User: What is the target, and where does the nanobody sit on it?

The target sequence is: MQSWAAGELHLNFHMGGSTNGSGFVGGTLINTGDEPVAHSYLVVTLLDAQCRPLRSVMESFDSIAAGQERSFRIAVGSDLKRYRLLSIKGFDAEGFELVAVDDSEAILKAREAEERAYCAQGKRSAAS

The starting nanobody is: QVQLQESGGGLVQAGGSLRLSCAASGNISSFNRMGWYRQAPGKEREFVASILSVGNTYYADSVKGRFTISRDNAKNTVYLQMNSLKPEDTAVYYCAVQNYSGWRPSDYKEYWGQGTQVTVSS

Computed backbone of the complex, before any changes:
């Protein structure tokens, strides 16, 4: 038996941003597999200025065809300070879970020192 | 601001090859993601290929095995080698780049080129 045909969900990148003072988490999903990702979702955890968890926000997606890209912006309100990707999941038409990967993980890991400094700065601002 | 300069488009016979280039100019020293999109007459713009700063590459199913994306990080340039071209590859090809800061809000930075015409005759 050769390799199976399946969808495979990749989060190409994700980032926090702002449009007209409203915060969002944006990014791009792509299905790198040979079959559709029939249903998928992302969950992000919002953090305060001291990097403490506040709440989670979910965005779901309908079918993403093989080789198709899907851009998204998850509205998170006017006060996005920080976030973390909590979960990425994809499912085939029969409801079986597919491989789902955050391709930006290495890029974000390389920026860990900057994030630690940012979190420390937020704590100092809150104390004053 | 970043300006994107596309080159390498043209008219080619089916089965032929073209190499597209997209050079970014301006004050951005690196991009996290660069990619190619295309739009044929009467159709929606569609994804063709992308490459991340760490080297990962992605392709639309219709071009896998025929197209190769690469980048030269020092020149902020992305390339698209297009082999075994078919008439259905006829489109205006756009390059796009994103620069982002990751976990915290930042100004969203996304830039698009003007497009270069690729025409594949049968």

Expert: The target is membrane-associated Zn-dependent protease 1 from Pseudomonas, possibly just one domain. The site spans strands carrying target Asn12, Phe13, Glu69 and Tyr83, a loop bearing Asp103, and a helix containing Leu108 and Glu115. Numbering runs sequentially along each chain, with no antibody scheme. Every structure and binding outcome here is computed, not measured.

User: Take Asn32Tyr, Arg33Leu and Arg104Asn. In CDR1, Asn32 grazes target Ile107, while Arg33 meets target Asn12 and Phe13 and forms a salt bridge with Glu69. CDR3's Arg104 pairs with target Glu114 and Glu115.

Expert: The modelled interface deteriorates sharply, with no reliable pose. Removing both arginines' salt bridges may contribute, but the substitutions cannot be separated. The starting nanobody remains the working design, the basis for comparison.

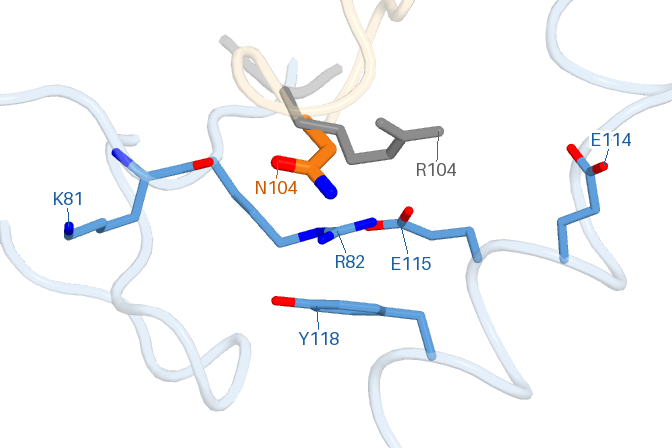
Arg104Asn is shown with the old side chain gray, the new one orange, and target residues, including Glu114, Glu115 and Tyr118, blue. These views use one predicted model apiece and draw its polar contacts as dashes; a bond that most other predictions lack is treated as absent in the text.

User: What about Leu52Gln alone? This CDR2 leucine rests against target Asp103.

Expert: It causes a large deterioration, leaving the modelled placement uncertain. Leucine may fit here or support its own loop better than polar glutamine, though that modest contact hardly explains the size of the effect.

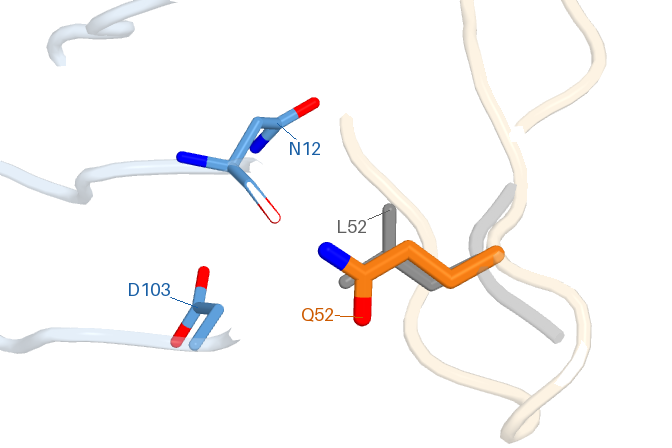
Leu52Gln is overlaid on the earlier pose near target Asn12 and Asp103.

User: And Gly102Met? This CDR3 glycine's backbone hydrogen-bonds to target Gly16 and Tyr83.

Expert: The modelled interface deteriorates, and no trustworthy pose emerges. Glycine permits close approaches and unusual backbone angles, so methionine may crowd or distort the loop.

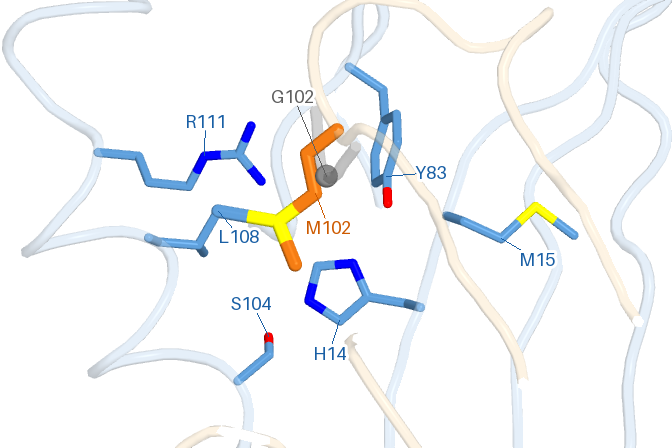
Gly102Met is shown with target His14, Met15, Tyr83 and Leu108.

User: Consider Tyr100Phe, Trp103Gly and Tyr108Pro in CDR3. The tyrosines touch target Phe13 and Met15, respectively. Trp103 bonds to target Tyr83 through its backbone and lies against Arg84, Leu108 and Glu115.

Expert: Together they make the modelled interface deteriorate severely, without a dependable pose. Losing two large rings could strip away packing, and proline restricts the backbone, but no single cause is isolated.

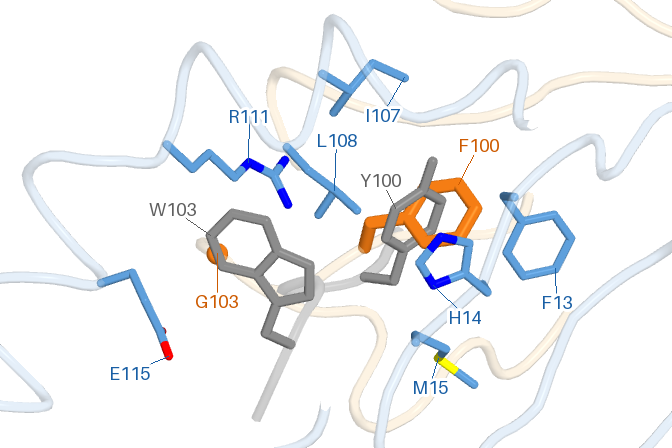
Tyr100Phe and Trp103Gly are overlaid on the earlier pose near target Phe13, Leu108 and Glu115.

User: How do Arg33Tyr, Ser101Glu and Pro105Tyr fare? Arg33 pairs with target Glu69, Ser101 brushes target Arg111, and Pro105 contacts target Gly17 and Leu80.

Expert: The deterioration is large, and the model cannot place the nanobody reliably. Either tyrosine could be too bulky, and the added negative charge may also matter.

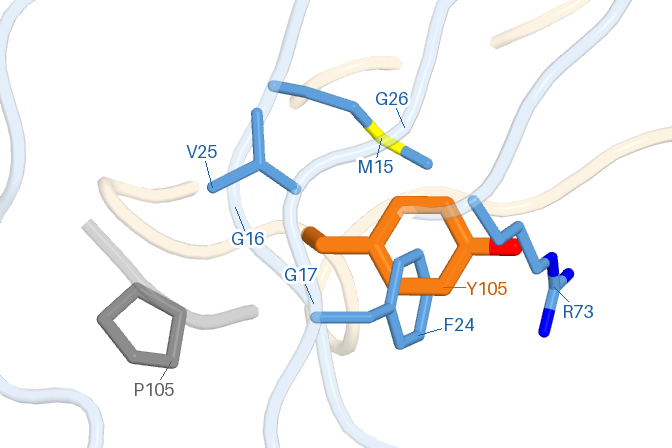
Pro105Tyr is overlaid on the earlier pose near target Gly17, Phe24 and Val25.

User: What happens with Asn56Val, Tyr59Phe and Gly102Leu? In CDR2, Asn56 skims target Asp103 and Tyr59 skims target Gly67, while Gly102 makes its backbone bonds.

Expert: The modelled interface deteriorates greatly and its geometry is unresolved. Leucine at 102 may crowd the loop as suggested for methionine, although the other substitutions could share responsibility.

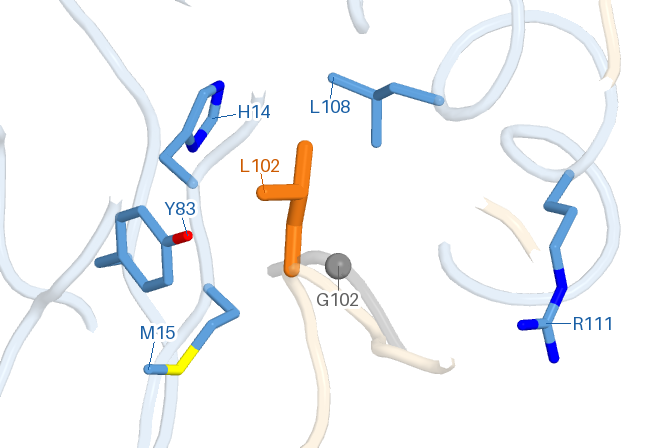
Gly102Leu is shown with target His14, Met15, Tyr83 and Leu108.

User: Now take Ser53Gln, Tyr58Phe and Tyr108Phe. Ser53 grazes target Ile107, and Tyr108 touches target Met15. Tyr58 lies across target His10, Asn12, Ile30 and Thr32 and hydrogen-bonds to Asp103.

Expert: A steep deterioration follows, with no credible modelled pose. Phenylalanine lacks the hydroxyl that lets Tyr58 bond to the aspartate, a plausible cost that this combination cannot confirm.

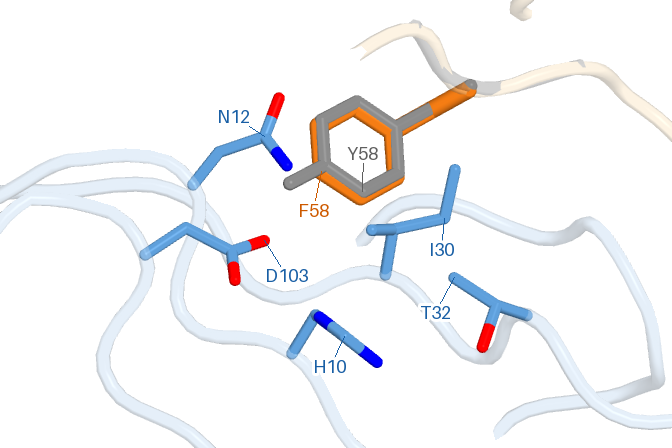
Tyr58Phe is overlaid on the earlier pose near target His10, Ile30, Thr32 and Asp103.

User: What does Tyr59Leu do by itself? The tyrosine only brushes target Gly67.

Expert: The modelled interface deteriorates, and the pose becomes uncertain. Target contacts do not explain this; the ring may support the nanobody's own structure.

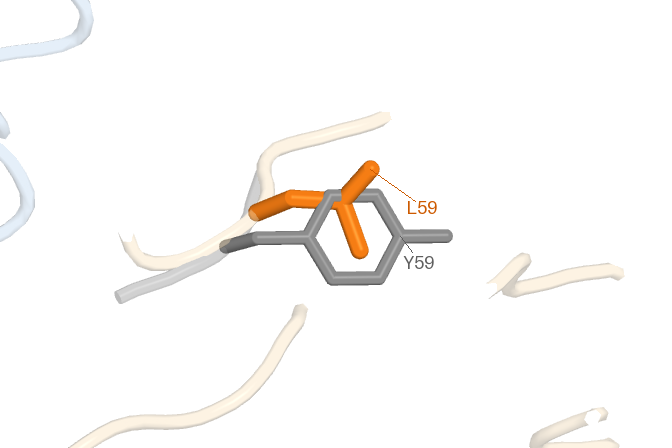
Tyr59Leu is shown with no target residue close enough to draw.

User: And Pro105Ile? That CDR3 proline sits against target Gly17 and Leu80.

Expert: The modelled interface improves, and this becomes the working design. Ile105 nestles against target Val25, Val76, Leu80, Lys81 and Arg82, with a backbone hydrogen bond to Lys81. Its branched side chain probably suits this largely hydrophobic patch, and unlike proline it has a backbone NH to donate. Binder Ser106 also gains a backbone bond to target Ser18, while Leu52 eases away from target Asp103.

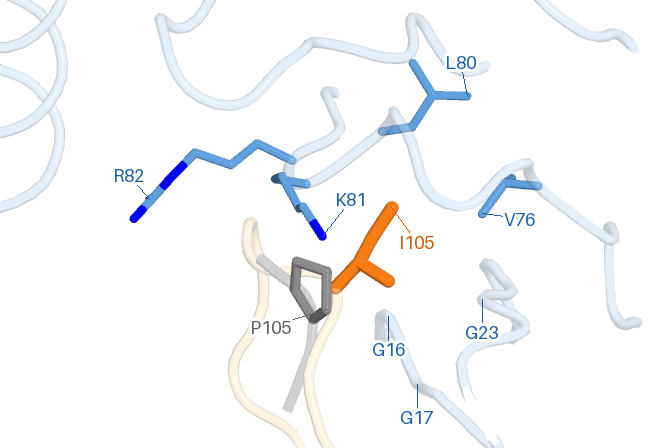
Pro105Ile is shown with target Val76, Leu80, Lys81 and Arg82.

User: How about Leu52Lys, Tyr100Gln and Asp107Glu? Leu52 now grazes target Asn12 and Asp103, Tyr100 rests on target Phe13 and Met15, and Asp107 skims target Ser18.

Expert: They bring a large deterioration, with no settled pose in the model. Glutamine gives up aromatic packing, and lysine puts another polar residue at 52; either could contribute.

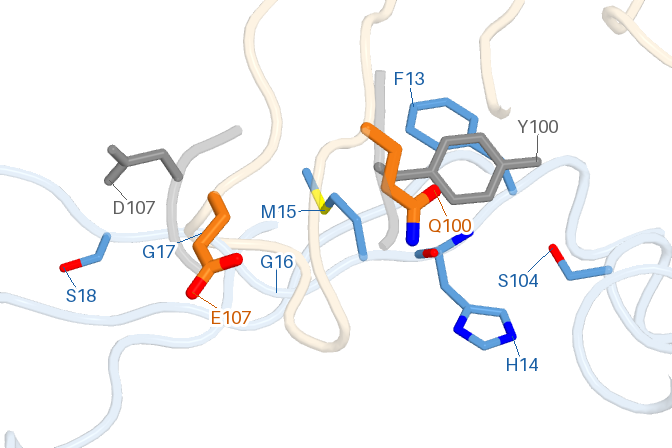
Tyr100Gln and Asp107Glu are overlaid on the earlier pose near target Phe13, Met15 and Ser18.

User: Consider Arg33Lys, Leu52Phe and Ile105Val. Arg33 engages target Asn12, Phe13 and Glu69, Leu52 lightly meets target Asp103, and Ile105 occupies the patch around target Leu80.

Expert: The modelled interface deteriorates badly and has no reliable geometry. Valine may underfill the patch or phenylalanine may crowd CDR2, but none of the substitutions can be blamed individually.

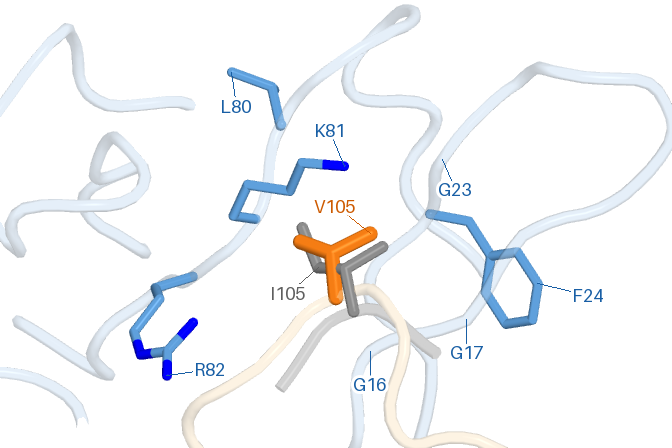
Ile105Val is shown with target Gly23, Leu80, Lys81 and Arg82.

User: What of Gly102Arg, Trp103Gly and Ile105Arg? Gly102 now lightly touches target His14, Tyr83, Leu108 and Arg111. Trp103 leans on the target helix, and Ile105 on its hydrophobic patch.

Expert: Here the modelled interface deteriorates drastically, leaving no convincing pose. The combination removes substantial nonpolar surface and puts positive charges near target Arg111 and Arg82, all plausible penalties.

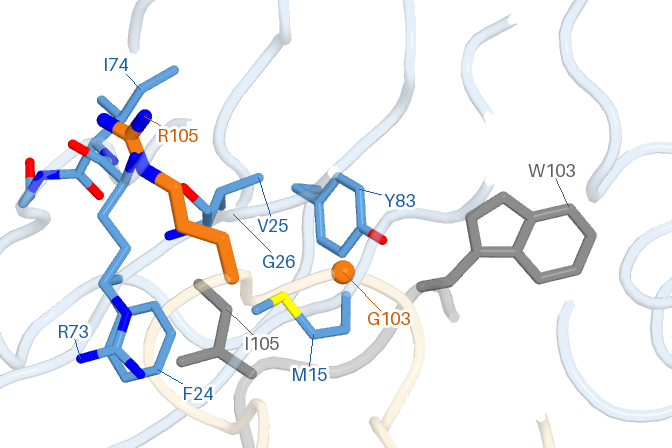
Ile105Arg and Trp103Gly are overlaid on the earlier pose near target Phe24, Val25, Arg73 and Tyr83.

User: What about Arg33Leu on its own? Arg33 hydrogen-bonds to target Asn12, touches Phe13 and pairs with Glu69.

Expert: That alone produces a large deterioration and an uncertain modelled pose. Leucine offers neither charge nor a side-chain hydrogen bond, suggesting that this spot prefers a long, polar, positive residue.

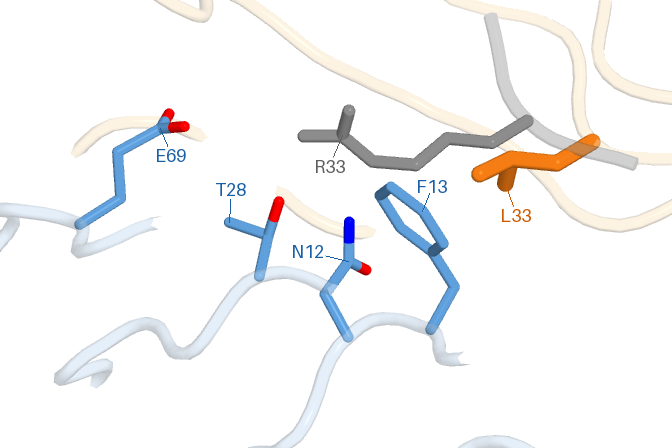
Arg33Leu is shown with target Asn12, Phe13, Thr28 and Glu69.

User: Take Phe31Tyr, Trp103Tyr and Ser106Gly. CDR1's Phe31 has no steady target contact. Trp103 bonds to the backbone of target Tyr83 and touches Leu108, Arg111, Glu112 and Glu115. Ser106 has its backbone bond to target Ser18.

Expert: The modelled interface improves, so all three enter the working design. Tyr31 reaches target Ile107, Ala110 and Arg111. Tyr103 keeps the backbone bond and lies against target Tyr83, Arg84, Leu108 and Glu115, while Gly106 retains the Ser18 bond. Binder Leu52 also regains its contact with target Asp103. Wider coverage of the helix may help, but the credit belongs to the set.

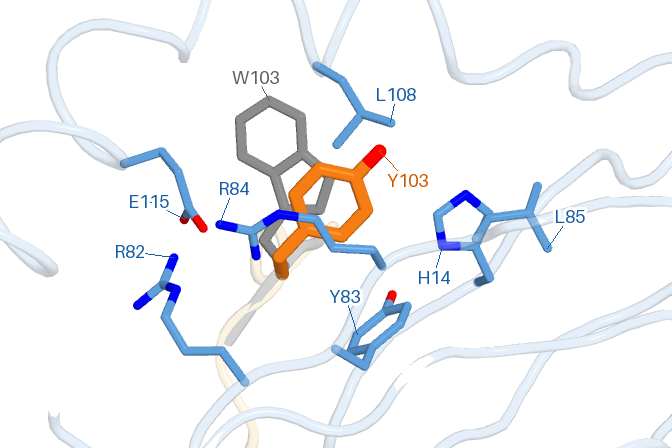
Trp103Tyr is shown with target Tyr83, Arg84, Leu108 and Glu115.

User: And Tyr108Gln? The tyrosine now rests against target Phe13 and Met15.

Expert: With glutamine there, the modelled interface deteriorates. Gln108 only brushes target Ser18 and Phe24, and binder Leu52 loses its Asp103 contact. A ring probably covers those nonpolar target side chains better than a flexible amide.

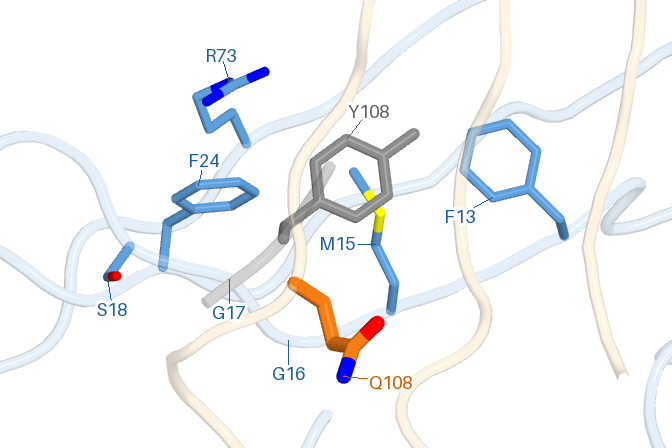
Tyr108Gln is shown with target Phe13, Met15, Ser18 and Phe24.

User: What does Arg104Asp do? Arg104 now lies against target Arg82, without its initial salt bridges.

Expert: The modelled interface deteriorates. Asp104 merely grazes target Gly16, Lys81, Arg82 and Tyr83, forming no salt bridge. Binder Tyr103 gains helix contacts, but Leu52, Ile105 and Tyr108 each lose some packing. Arginine's length may matter more here than complementary charge.

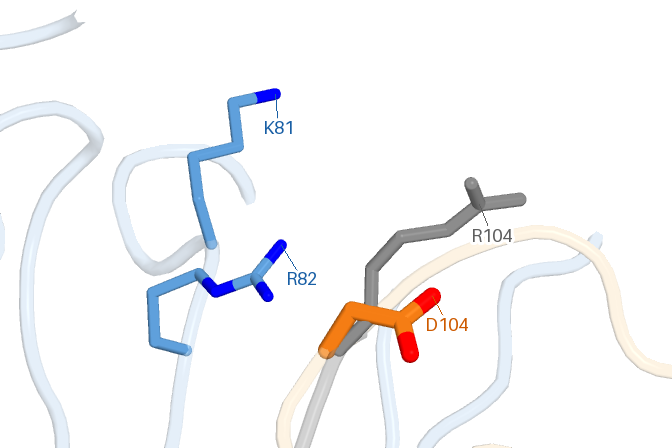
Arg104Asp is shown with target Lys81 and Arg82.

User: How do Arg33Lys, Asn56His and Asn99Tyr fare? Arg33 currently touches target Phe13 and pairs with Glu69. Asn56 skims target Asp103, and CDR3's Asn99 skims target Phe13.

Expert: They improve the modelled interface and join the working design. Lys33 hydrogen-bonds to target Asn12 and keeps the Phe13 contact, though its salt bridge goes, as does binder Tyr37's bond to Glu69. His56 settles against target Asp103, while Tyr99 only grazes target Phe13 and Met15. Binder Gly106 and Asp107 gain backbone bonds to target Gly16, which may help offset the losses. No substitution is isolated, but lysine is evidently tolerated at 33 in this setting.

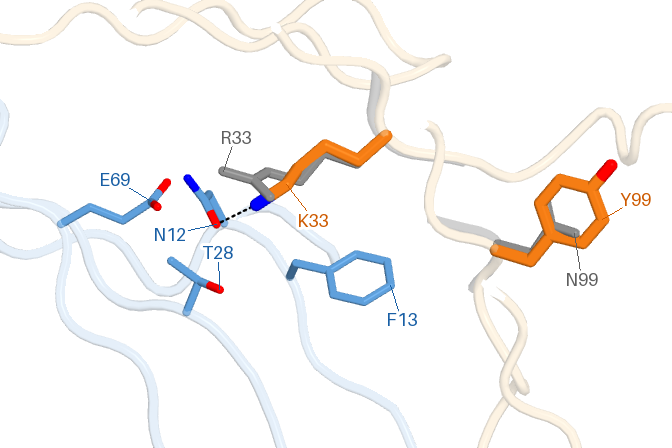
Arg33Lys and Asn99Tyr are shown with target Asn12, Phe13, Thr28 and Glu69.

User: Consider Leu52Ile, Tyr100Arg and Ile105Pro. Leu52 contacts target Asp103. Tyr100 now touches target Phe13 and Ile107 and hydrogen-bonds to Asn12 and Ser104. Ile105 fills its patch and bonds to target Lys81.

Expert: The result is a large deterioration, with no dependable modelled pose. Restoring proline undoes an earlier gain and arginine removes a well-connected ring, so both are suspects, as is the altered shape at 52.

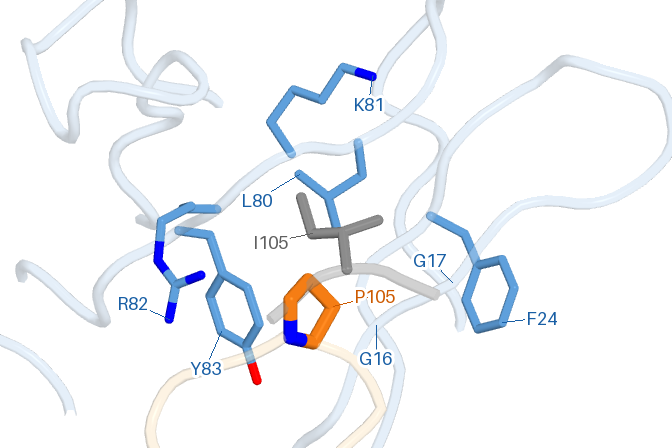
Ile105Pro is shown with target Gly17, Leu80, Lys81 and Arg82.

User: Which design is best overall?

Expert: It is the working design carrying Phe31Tyr, Arg33Lys, Asn56His, Asn99Tyr, Trp103Tyr, Pro105Ile and Ser106Gly. Its modelled interface is greatly improved over the start and is predicted with confidence.

Its sequence is: QVQLQESGGGLVQAGGSLRLSCAASGNISSYNKMGWYRQAPGKEREFVASILSVGHTYYADSVKGRFTISRDNAKNTVYLQMNSLKPEDTAVYYCAVQYYSGYRIGDYKEYWGQGTQVTVSS

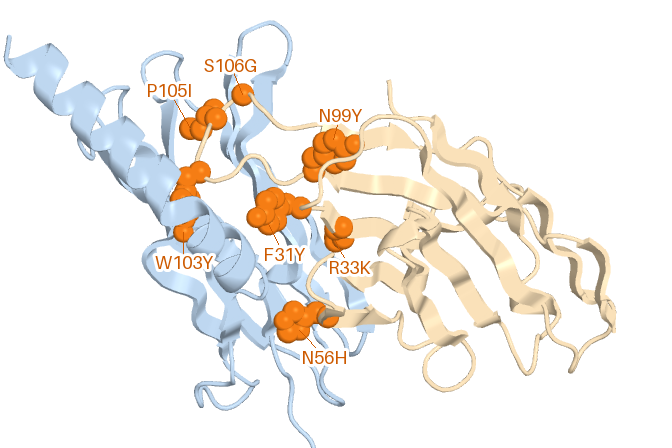
The final complex shows the target in pale blue, the binder in pale orange, and side chains differing from the start as orange spheres.

User: What does this target want from a binder?

Expert: The predictions favor a CDR3 that combines backbone hydrogen bonds to target Gly16, Lys81 and Tyr83 with well-fitted side chains. The clearest gain is isoleucine at binder position 105, against target Val25, Val76 and Leu80. Around it, they favor glycine at 102, a long arginine at 104, tyrosines at 100 and 108 over target Phe13, and an aromatic ring at 103 against the helix. The evidence for 100 and 103 comes only from combined substitutions.

Outside CDR3, they favor lysine or arginine at binder position 33 near target Asn12, Leu52 and Tyr58 beside target Asp103, and Tyr59 retained. Tyr31 and His56 add contacts, though their individual value is unknown.

The predictions discourage bulk at 102, proline at 105, aspartate at 104, glutamine at 52 or 108, and leucine at 33 or 59. Overall, they favor close packing and backbone pairing over simply matching charges.